# Changes to a nanobody modelled against a DUF2190 family protein

Target, a DUF2190 family protein: MSDSNTIVSMIAGGAITEFALVKINGAGKVEVATLATADSTFGVAQRAASAGEAVDVVIHGVTRVISGAALTLATTPILAVTTAGKVQACQVADTTFFPVARALPNVNQLTTADGDQMKVFFFGPVSRAS

Starting nanobody, numbered sequentially along the chain: QVQLQESGGGLVQAGGSLRLSCAASGNTSIISYMGWYRQAPGKEREFVAAIDKDGTLDYADSVKGRFTISRDNAKNTVYLQMNSLKPEDTAVYYCASSPPLYWGQGTQVTVSS

Predicted starting complex, target first:
């Protein structure tokens, strides 16, 4: 099975950490996503970048993200953005948080610590009804 | 398990200030961030501010420059200093902590014109 990623090149609007979730700012550049913009997470940066640099962003498909928590991946199938462009567990019934990715656990990674890279399928924020 | 206890809500005139507190107890060593959400009547709960264990601060645009989140690590307590309050800030304010996600009971903030 081939990976069918949708990747776009964007200009960084500030410092970007490798594999951070990103948002689009008012000038059309990407910045690290925050809890304040959870409903509009754009994609996942594929490298670290400084303001003004080009950076590839996965907007749909398999990529890595940074875990913002200790997770047990078999019981954490759905992820939402947390602080610093990392991911947290998303309780699907809780309409306050927006699913952005599903975890892709494997025999070599069943858990994470805060700061670990982890493999996911990024699908972007899912619209929530209140 | 984590328990969250909010305090500091109340009635205040427009332009005034309030300070909310949220004390966490229980298994607090696993908390990655604490923060505040609010819910006005007839509206969805919305993000206000958060601080994580590394000191990263997030603010909603609507409160940036007026609200300040801070933390006392010794007390496992976060504070929300709310200045220049507007009637639009009227809501029930909920403390949140993650992981796992826990919510406080909420504290009412009412800003009169």
């Amino acid at each position: 099975m081939s990976d069918s990623n949708t990747i776009v090149s964007m200009i960084a609007g500030g410092a970007i950490t490798e594999f951070a979730l990103v948002k689009i700012n008012g000038a059309g550049k990407v910045e690290v996503a925050t809890l304040a913009t959870a409903d509009s997470t754009f994609g996942v940066a594929q490298r670290a970048a400084s303001a003004g640099e080009a950076v590839d962003v996965v907007i749909h498909g398999v990529t890595r993200v940074i875990s913002g928590a200790a997770l047990t991946l078999a019981t954490t199938p759905i992820l939402a953005v947390t602080t610093a462009g990392k991911v947290q567990a998303c309780q699907v019934a809780d309409t306050t948080f927006f699913p952005v990715a599903r975890a892709l656990p494997n025999v070599n990674q069943l858990t994470t610590a805060d700061g670990d890279q982890m493999k996911v399928f990024f699908f972007g924020p899912v619209s929530r009804a209140s | 398990q984590v328990q969250l206890q909010e305090s500091g809500g109340g009635l205040v005139q427009a332009g005034g200030s309030l300070r909310l507190s949220c004390a966490a107890s229980g298994n607090t060593s696993i908390i990655s961030y604490m923060g505040w959400y609010r819910q006005a009547p007839g509206k969805e709960r919305e993000f206000v501010a958060a601080i994580d264990k590394d000191g990263t601060l997030d603010y909603a645009d609507s409160v940036k420059g007026r609200f300040t989140i801070s933390r006392d690590n010794a007390k496992n307590t976060v504070y929300l200093q709310m200045n220049s309050l507007k009637p639009e800030d009227t809501a029930v304010y909920y403390c949140a902590s993650s992981p796992p996600l826990y919510w406080g009971q909420g504290t009412q903030v009412t800003v009169s014109s």

Binding was never measured, and every structure and outcome here is a computed prediction.

## Aspartate 52 to glutamate

The binder's Asp52, in CDR2, packed against and hydrogen-bonded to target Thr83. Predicted binding under the change to glutamate was severely impaired, and the starting design remained the parent. The variant could not be placed reliably, suggesting that this site had little room for a longer acid.

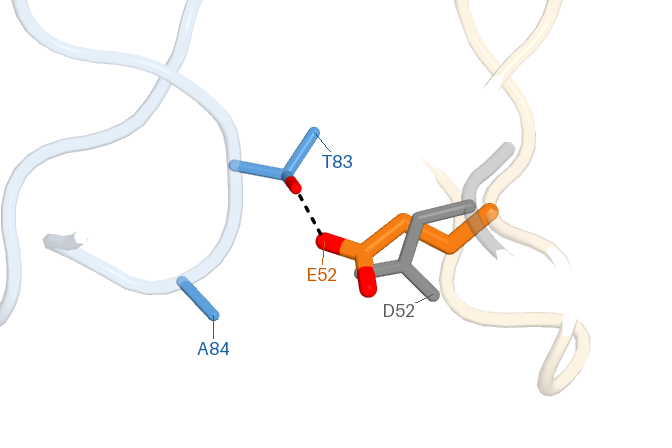
Aspartate 52 to glutamate near target Thr83 and Ala84, with the old side chain gray, the new one orange and target residues blue. The close-ups each come from a single predicted structure, whose polar contacts are dashed; the discussion ignores those that don't recur across predictions.

## Serine 32 to glycine, proline 99 to lysine

In CDR1, Ser32 hydrogen-bonded to the backbone of target Gly68; in CDR3, Pro99 lay against target Ala69. The variant bearing glycine and lysine underperformed the parent in the prediction and was dropped. Lys99 reached target Ala69, Ala70 and Leu71, but Gly32 lost its hydrogen bond, as did binder Ser98. Both changes may also have loosened their loops.

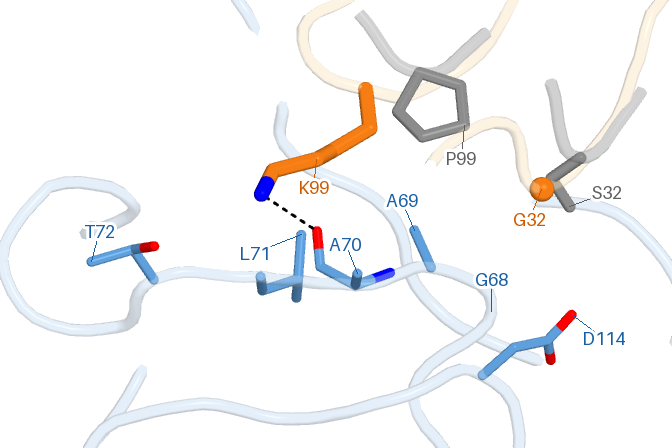
Serine 32 to glycine and proline 99 to lysine, with target Gly68, Ala69, Ala70 and Leu71.

## Lysine 53 to leucine

Lys53, in CDR2, formed a salt bridge with target Asp114. With leucine there, the binder was predicted to bind more loosely, so lysine stayed. Leu53 found no lasting contact, and binder Tyr33 lost its hydrogen bond to target Gln88. A hydrocarbon side chain was probably a poor partner for the target's carboxylate.

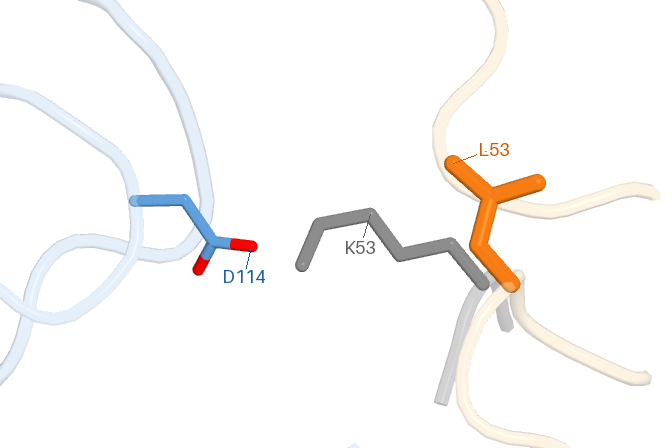
Lysine 53 to leucine, with target Asp114.

## Tyrosine 33 to tryptophan

Tyr33, in CDR1, rested on target Leu35, Thr83 and Gln88, hydrogen-bonding to the last. Modelled binding under the change to tryptophan was improved, and this variant became the parent. Trp33 kept the Leu35 and Thr83 packing and the Gln88 bond, while adding packing on target Phe97 and a hydrogen bond to target Thr82. The broader indole likely filled this partly hydrophobic, partly polar site better.

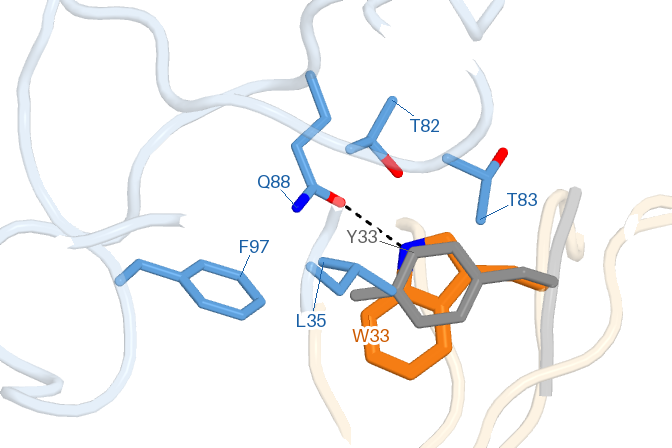
Tyrosine 33 to tryptophan among target Leu35, Thr82, Thr83, Gln88 and Phe97.

## Tryptophan 33 to tyrosine, aspartate 52 to glycine

The binder's Trp33 and Asp52 both leaned on target Thr83. The variant bearing tyrosine and glycine fell far short of the parent in the prediction and was discarded. Tyr33 lacked the contacts with target Thr82 and Phe97, and Gly52 had no side chain to bond with Thr83. The reversal at 33 undid a known gain, and losing the aspartate probably added to the cost.

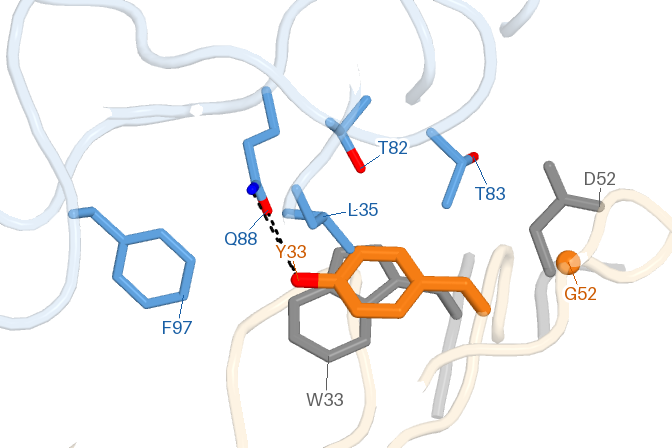
Tryptophan 33 to tyrosine and aspartate 52 to glycine, with target Leu35, Thr82, Thr83, Gln88 and Phe97.

## Tyrosine 59 to phenylalanine, serine 98 to arginine

Tyr59, in CDR2, only grazed target Ala36, while Ser98, in CDR3, hydrogen-bonded to target Gln88. With phenylalanine and arginine, predicted binding was much looser, and neither was kept. Phe59 stayed peripheral. Arg98 packed on target Gln88 and Phe97 and bonded to the target's Ala89 backbone, but binder Trp103 lost its bond to target Asp94. Arginine's bulk may have disturbed that neighbouring contact.

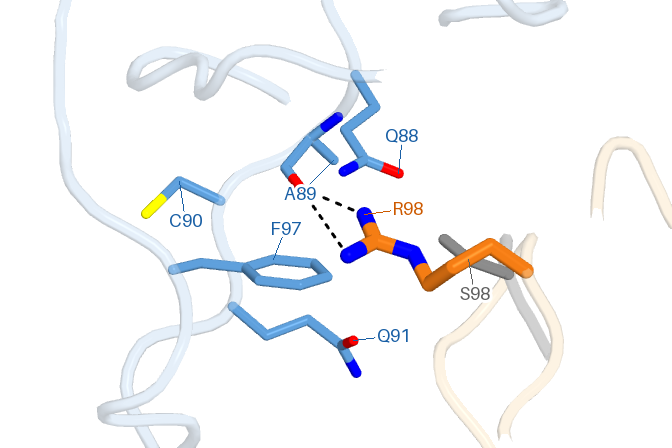
Serine 98 to arginine, with target Gln88, Ala89, Gln91 and Phe97.

## Aspartate 54 to asparagine, aspartate 58 to serine

In CDR2, Asp54 formed a salt bridge with target Lys86 but sat near the like-charged target Asp114. Binder Asp58 hydrogen-bonded to target Thr34 and the backbone of target Leu35 and Ala36. Computed binding under the changes to asparagine and serine was badly impaired, and the parent stood. No dependable pose emerged. Removing both carboxylates plausibly cost more than any relief from repulsion returned.

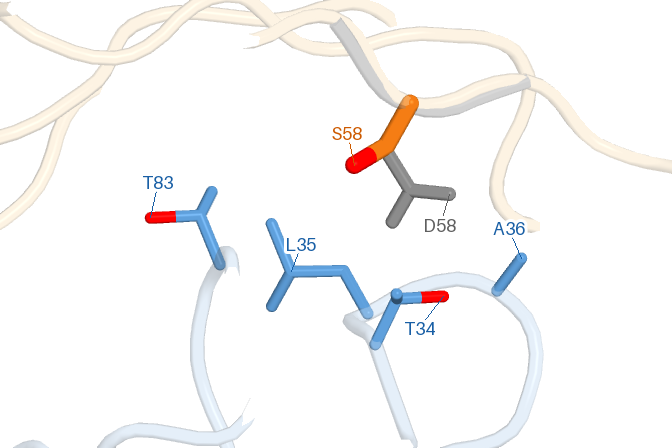
Aspartate 58 to serine, laid onto the parent's pose, with target Thr34, Leu35 and Ala36.

## Aspartate 58 to tyrosine, serine 98 to tyrosine

The binder's Asp58 held the target's Thr34–Ala36 loop, and its Ser98 bonded to target Gln88. The variant bearing both tyrosines greatly underperformed the parent in the model and was set aside. Its placement was uncertain. Either ring could have crowded a site previously occupied by a small polar group.

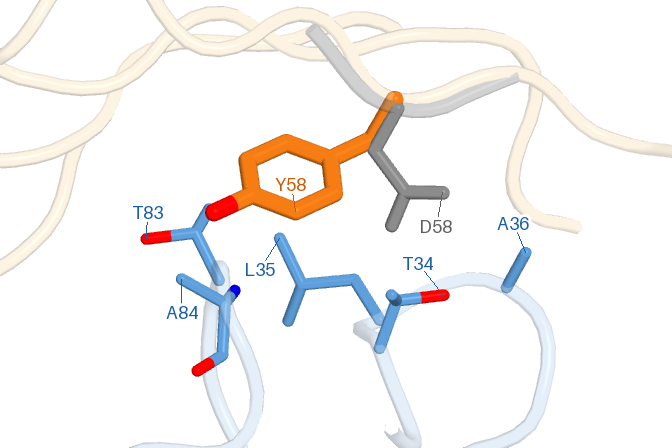
Aspartate 58 to tyrosine, overlaid on the parent's pose, with target Thr34, Leu35 and Ala36.

## Aspartate 58 to glutamate, serine 98 to asparagine

The same binder residues, Asp58 at the target's Thr34 loop and Ser98 at target Gln88, became glutamate and asparagine. This variant was predicted to bind more tightly and became the parent. Glu58 packed on target Thr34 and Thr83 and bonded to the backbone of target Leu35 and Ala84, while Asn98 kept the Gln88 bond. Retaining the acid and a compact polar group probably suited both sites, though neither change could be credited alone.

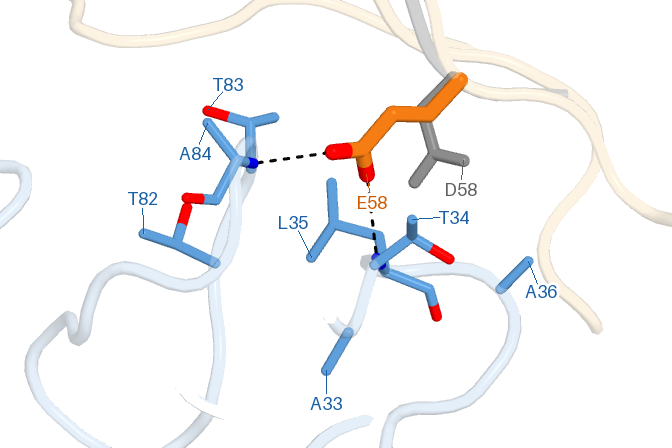
Aspartate 58 to glutamate, with target Thr34, Leu35, Thr83 and Ala84.

## Serine 32 to tyrosine, glutamate 58 to aspartate

Binder Ser32 bonded to the backbone of target Gly68, and binder Glu58 spanned target Leu35 and Ala84. Predicted binding under the changes to tyrosine and aspartate was improved, and both were carried forward.

Tyr32 packed on target Ala69 and Asp114 and bonded to the target's Ala70 backbone, while Asp58 regained its earlier contacts. Binder Pro99 and Tyr102 gained packing on target Gln88 and Gln91, respectively, although binder Asn98 lost its bond and Lys53 its packing. Tyrosine's reach was a plausible source of the gain, but it was not tested alone.

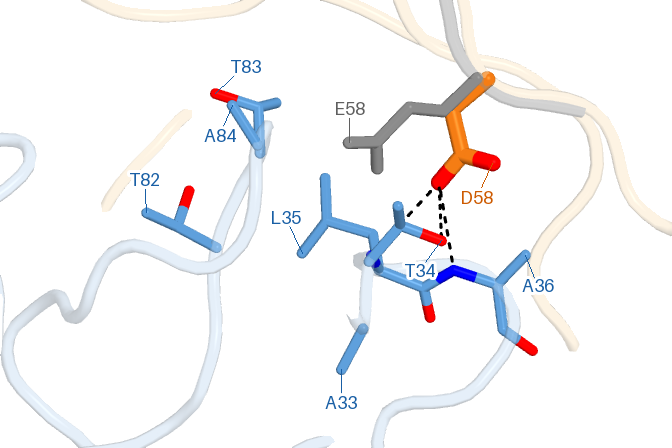
Glutamate 58 to aspartate, with target Thr34, Leu35, Ala36 and Ala84.

## Tyrosine 32 to isoleucine, tryptophan 33 to tyrosine

In CDR1, Tyr32 touched target Ala69, Ala70 and Asp114, and Trp33 bonded to target Thr82 and Gln88. The variant bearing isoleucine and tyrosine did far worse than the parent in the prediction and was dropped. Ile32 touched only Asp114, and Tyr33 missed Thr82. Shrinking both residues likely left CDR1 less well anchored.

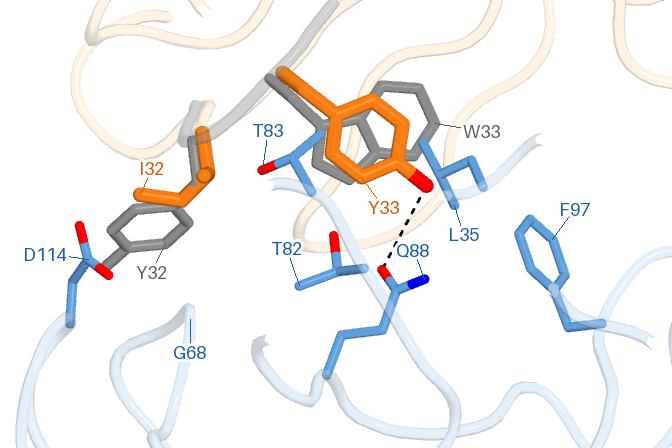
Tyrosine 32 to isoleucine and tryptophan 33 to tyrosine, with target Leu35, Thr82, Gln88 and Asp114.

## Tyrosine 32 to valine, lysine 53 to arginine

Binder Tyr32 packed on target Ala69 and Asp114, whereas binder Lys53 now only brushed Asp114. With valine and arginine, modelled binding was far looser, and the parent was retained. Arg53 formed a salt bridge with Asp114, but Val32 scarcely reached target Gly68. The charge pair apparently could not make up for tyrosine's lost packing and backbone bond.

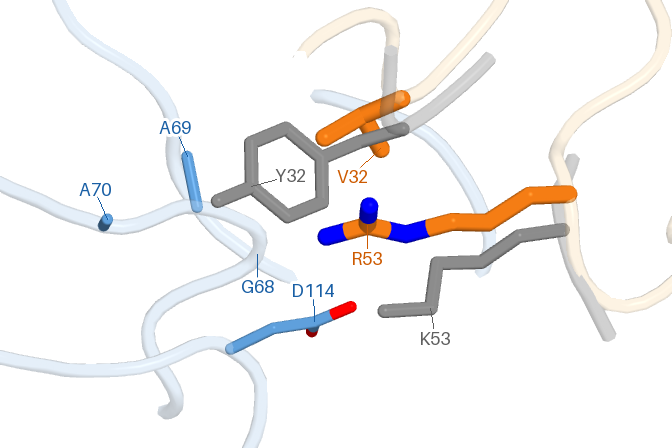
Tyrosine 32 to valine and lysine 53 to arginine, with target Gly68, Ala69, Ala70 and Asp114.

## Tyrosine 32 to serine, proline 99 to aspartate

Binder Tyr32 engaged target Ala69, Ala70 and Asp114, and binder Pro99 rested on target Gln88 and Ala89. Computed binding under the changes to serine and aspartate was impaired, so neither was adopted. Ser32 made only a glancing contact with target Gly68, and Asp99 lay against Ala69 instead. The lost packing of either ring could have accounted for the decline.

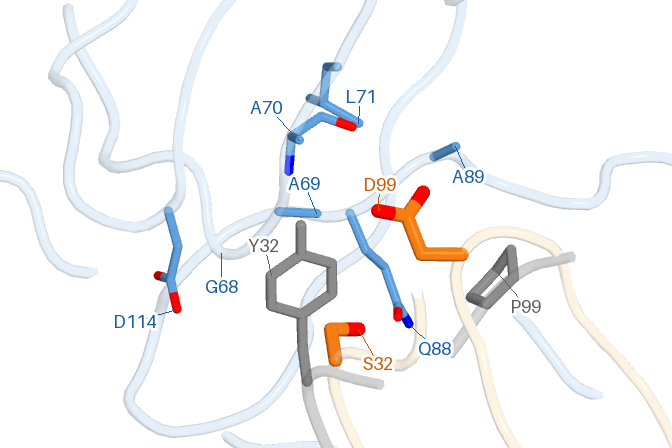
Tyrosine 32 to serine and proline 99 to aspartate, with target Gly68, Ala69, Gln88 and Ala89.

## Tryptophan 33 to methionine

Binder Trp33 packed on target Leu35 and Thr83 and bonded to target Thr82 and Gln88. The variant bearing methionine was predicted to underperform the parent by a wide margin, and tryptophan stayed. Met33 skimmed the site without hydrogen bonds. This single change suggested that hydrophobicity was not enough, and that the site favored a broad ring with a polar group.

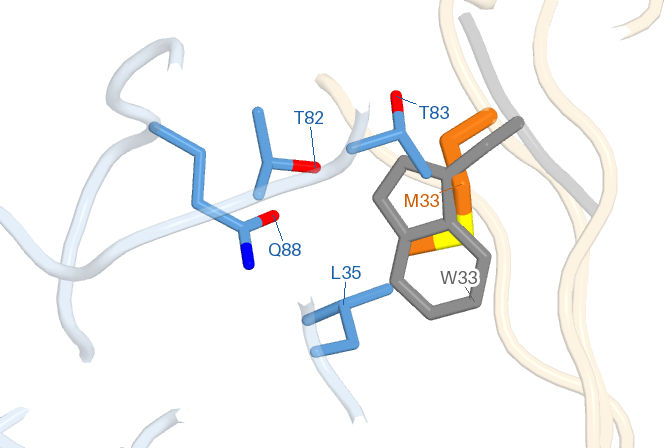
Tryptophan 33 to methionine among target Leu35, Thr82, Thr83 and Gln88.

## Tyrosine 32 to valine, alanine 50 to glycine

Binder Tyr32 bonded to the target's Ala70 backbone, while Ala50, in CDR2, lightly touched target Leu35. With valine and glycine, the binder was expected to bind much more loosely, and the parent stood. No reliable pose was found. Valine could not supply tyrosine's hydrogen bond, and glycine may have unsettled the start of CDR2.

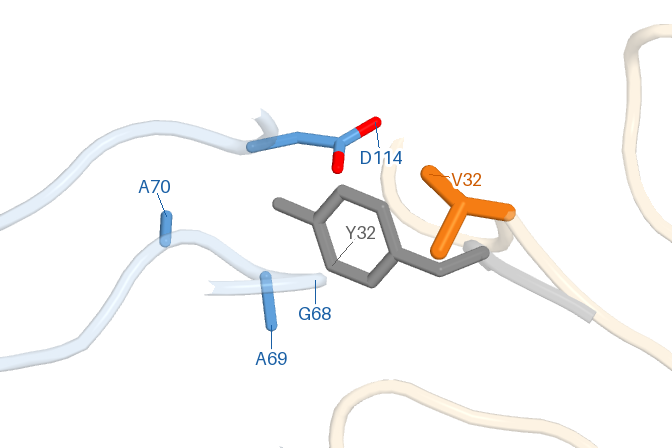
Tyrosine 32 to valine, placed on the parent's pose, with target Gly68, Ala69, Ala70 and Asp114.

## Tyrosine 32 to phenylalanine, aspartate 58 to threonine

The binder's Tyr32 and Asp58 both bonded to target backbone, the former at Ala70 and the latter at Leu35 and Ala36. Predicted binding under the changes to phenylalanine and threonine was sharply impaired, and both were rejected. The model gave no trustworthy complex. Because the hydroxyl and the carboxylate went together, the variant could not show whether a plain ring would suffice at 32.

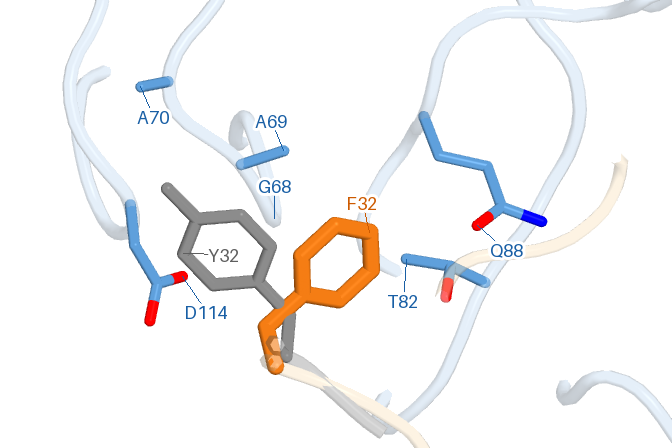
Tyrosine 32 to phenylalanine, superposed on the parent's pose, with target Ala69, Ala70 and Asp114.

## Tyrosine 32 to serine, asparagine 98 to phenylalanine

Binder Tyr32 lay across target Ala69 and Asp114, and binder Asn98 was just within reach of target Gln88. The variant bearing serine and phenylalanine trailed the parent badly in the prediction and was dropped. Ser32 made little contact, while Phe98 packed on target Gln88, Ala89, Gln91 and Phe97. The pose shifted, and binder Trp33 lost target Thr82 and Thr83, so the new packing may have come at the expense of a more valuable anchor.

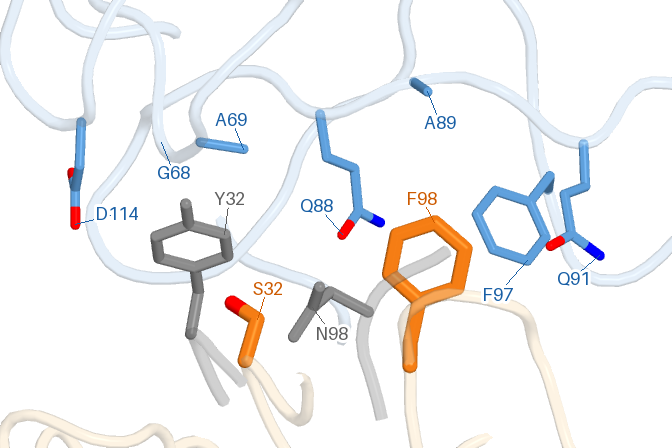
Tyrosine 32 to serine and asparagine 98 to phenylalanine, with target Gly68, Gln88, Ala89, Gln91 and Phe97.

## Proline 99 to histidine

Binder Pro99 sat against target Gln88 and Ala89. With histidine there, computed binding was looser, so proline stayed. His99 instead packed on target Ala69 and bonded to the target's Ala70 backbone, and binder Tyr102 lost its packing on target Gln91. Proline's rigidity may have held CDR3 in a shape worth more than the added hydrogen bond.

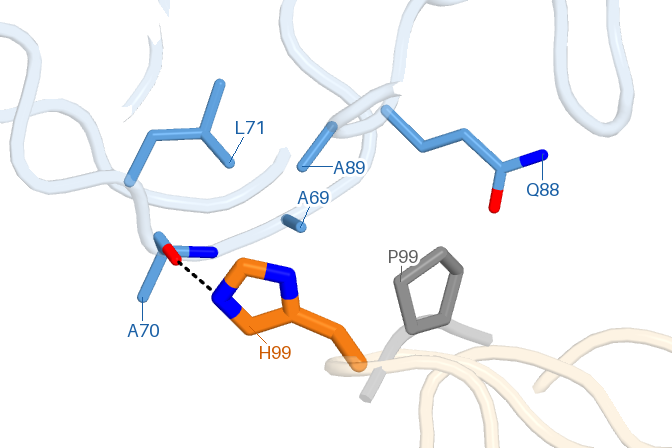
Proline 99 to histidine, with target Ala69, Ala70, Gln88 and Ala89.

## What the predictions favored for this target

The best design carried serine 32 to tyrosine, tyrosine 33 to tryptophan and serine 98 to asparagine. It had a confidently modelled interface and was predicted to bind far better than the start.

Final nanobody: QVQLQESGGGLVQAGGSLRLSCAASGNTSIIYWMGWYRQAPGKEREFVAAIDKDGTLDYADSVKGRFTISRDNAKNTVYLQMNSLKPEDTAVYYCASNPPLYWGQGTQVTVSS

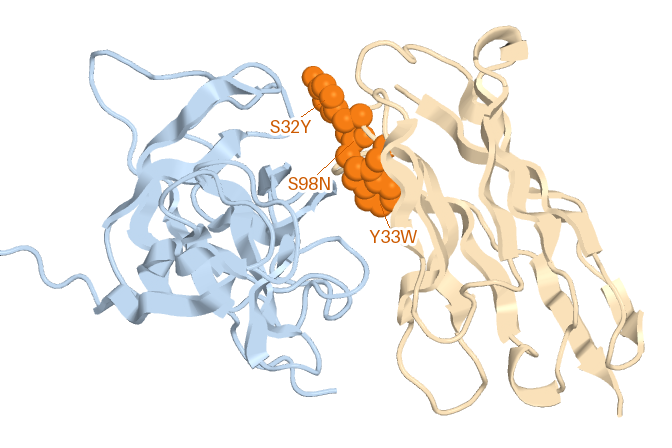
The whole final complex, with the target pale blue, the binder pale orange and the side chains that differ from the start as orange spheres.

The predictions favored large aromatics with polar groups in CDR1. Tryptophan at 33, covering target Leu35 and Thr83 and bonding to Thr82 and Gln88, had the most direct support. Tyrosine at 32 reached target Ala69, Ala70 and Asp114, and every variant replacing it fared worse, though always with a second change.

In CDR2, they favored a short acid at 52 for target Thr83 and an acid at 58 for the target's Thr34–Ala36 loop, where aspartate and glutamate both appeared in improved designs. Lysine was preferred to leucine at 53, near target Asp114. In CDR3, they favored proline at 99 and a small polar residue at 98, although Asn98 ended with little direct contact.

The remaining contacts were never tested by changes. Binder Phe47 packed on target Leu35 and Ala36, and binder Glu44 bonded to target Ser130. The binder's Tyr37, Tyr102 and Trp103 together covered target Gln91, Asp94, Thr96 and Phe97.

The predictions argued against shrinking the CDR1 rings, lengthening Asp52 or replacing Pro99 and, less directly, against removing the acid at 58 or placing bulk at 98. New contacts often failed to help when established ones were lost.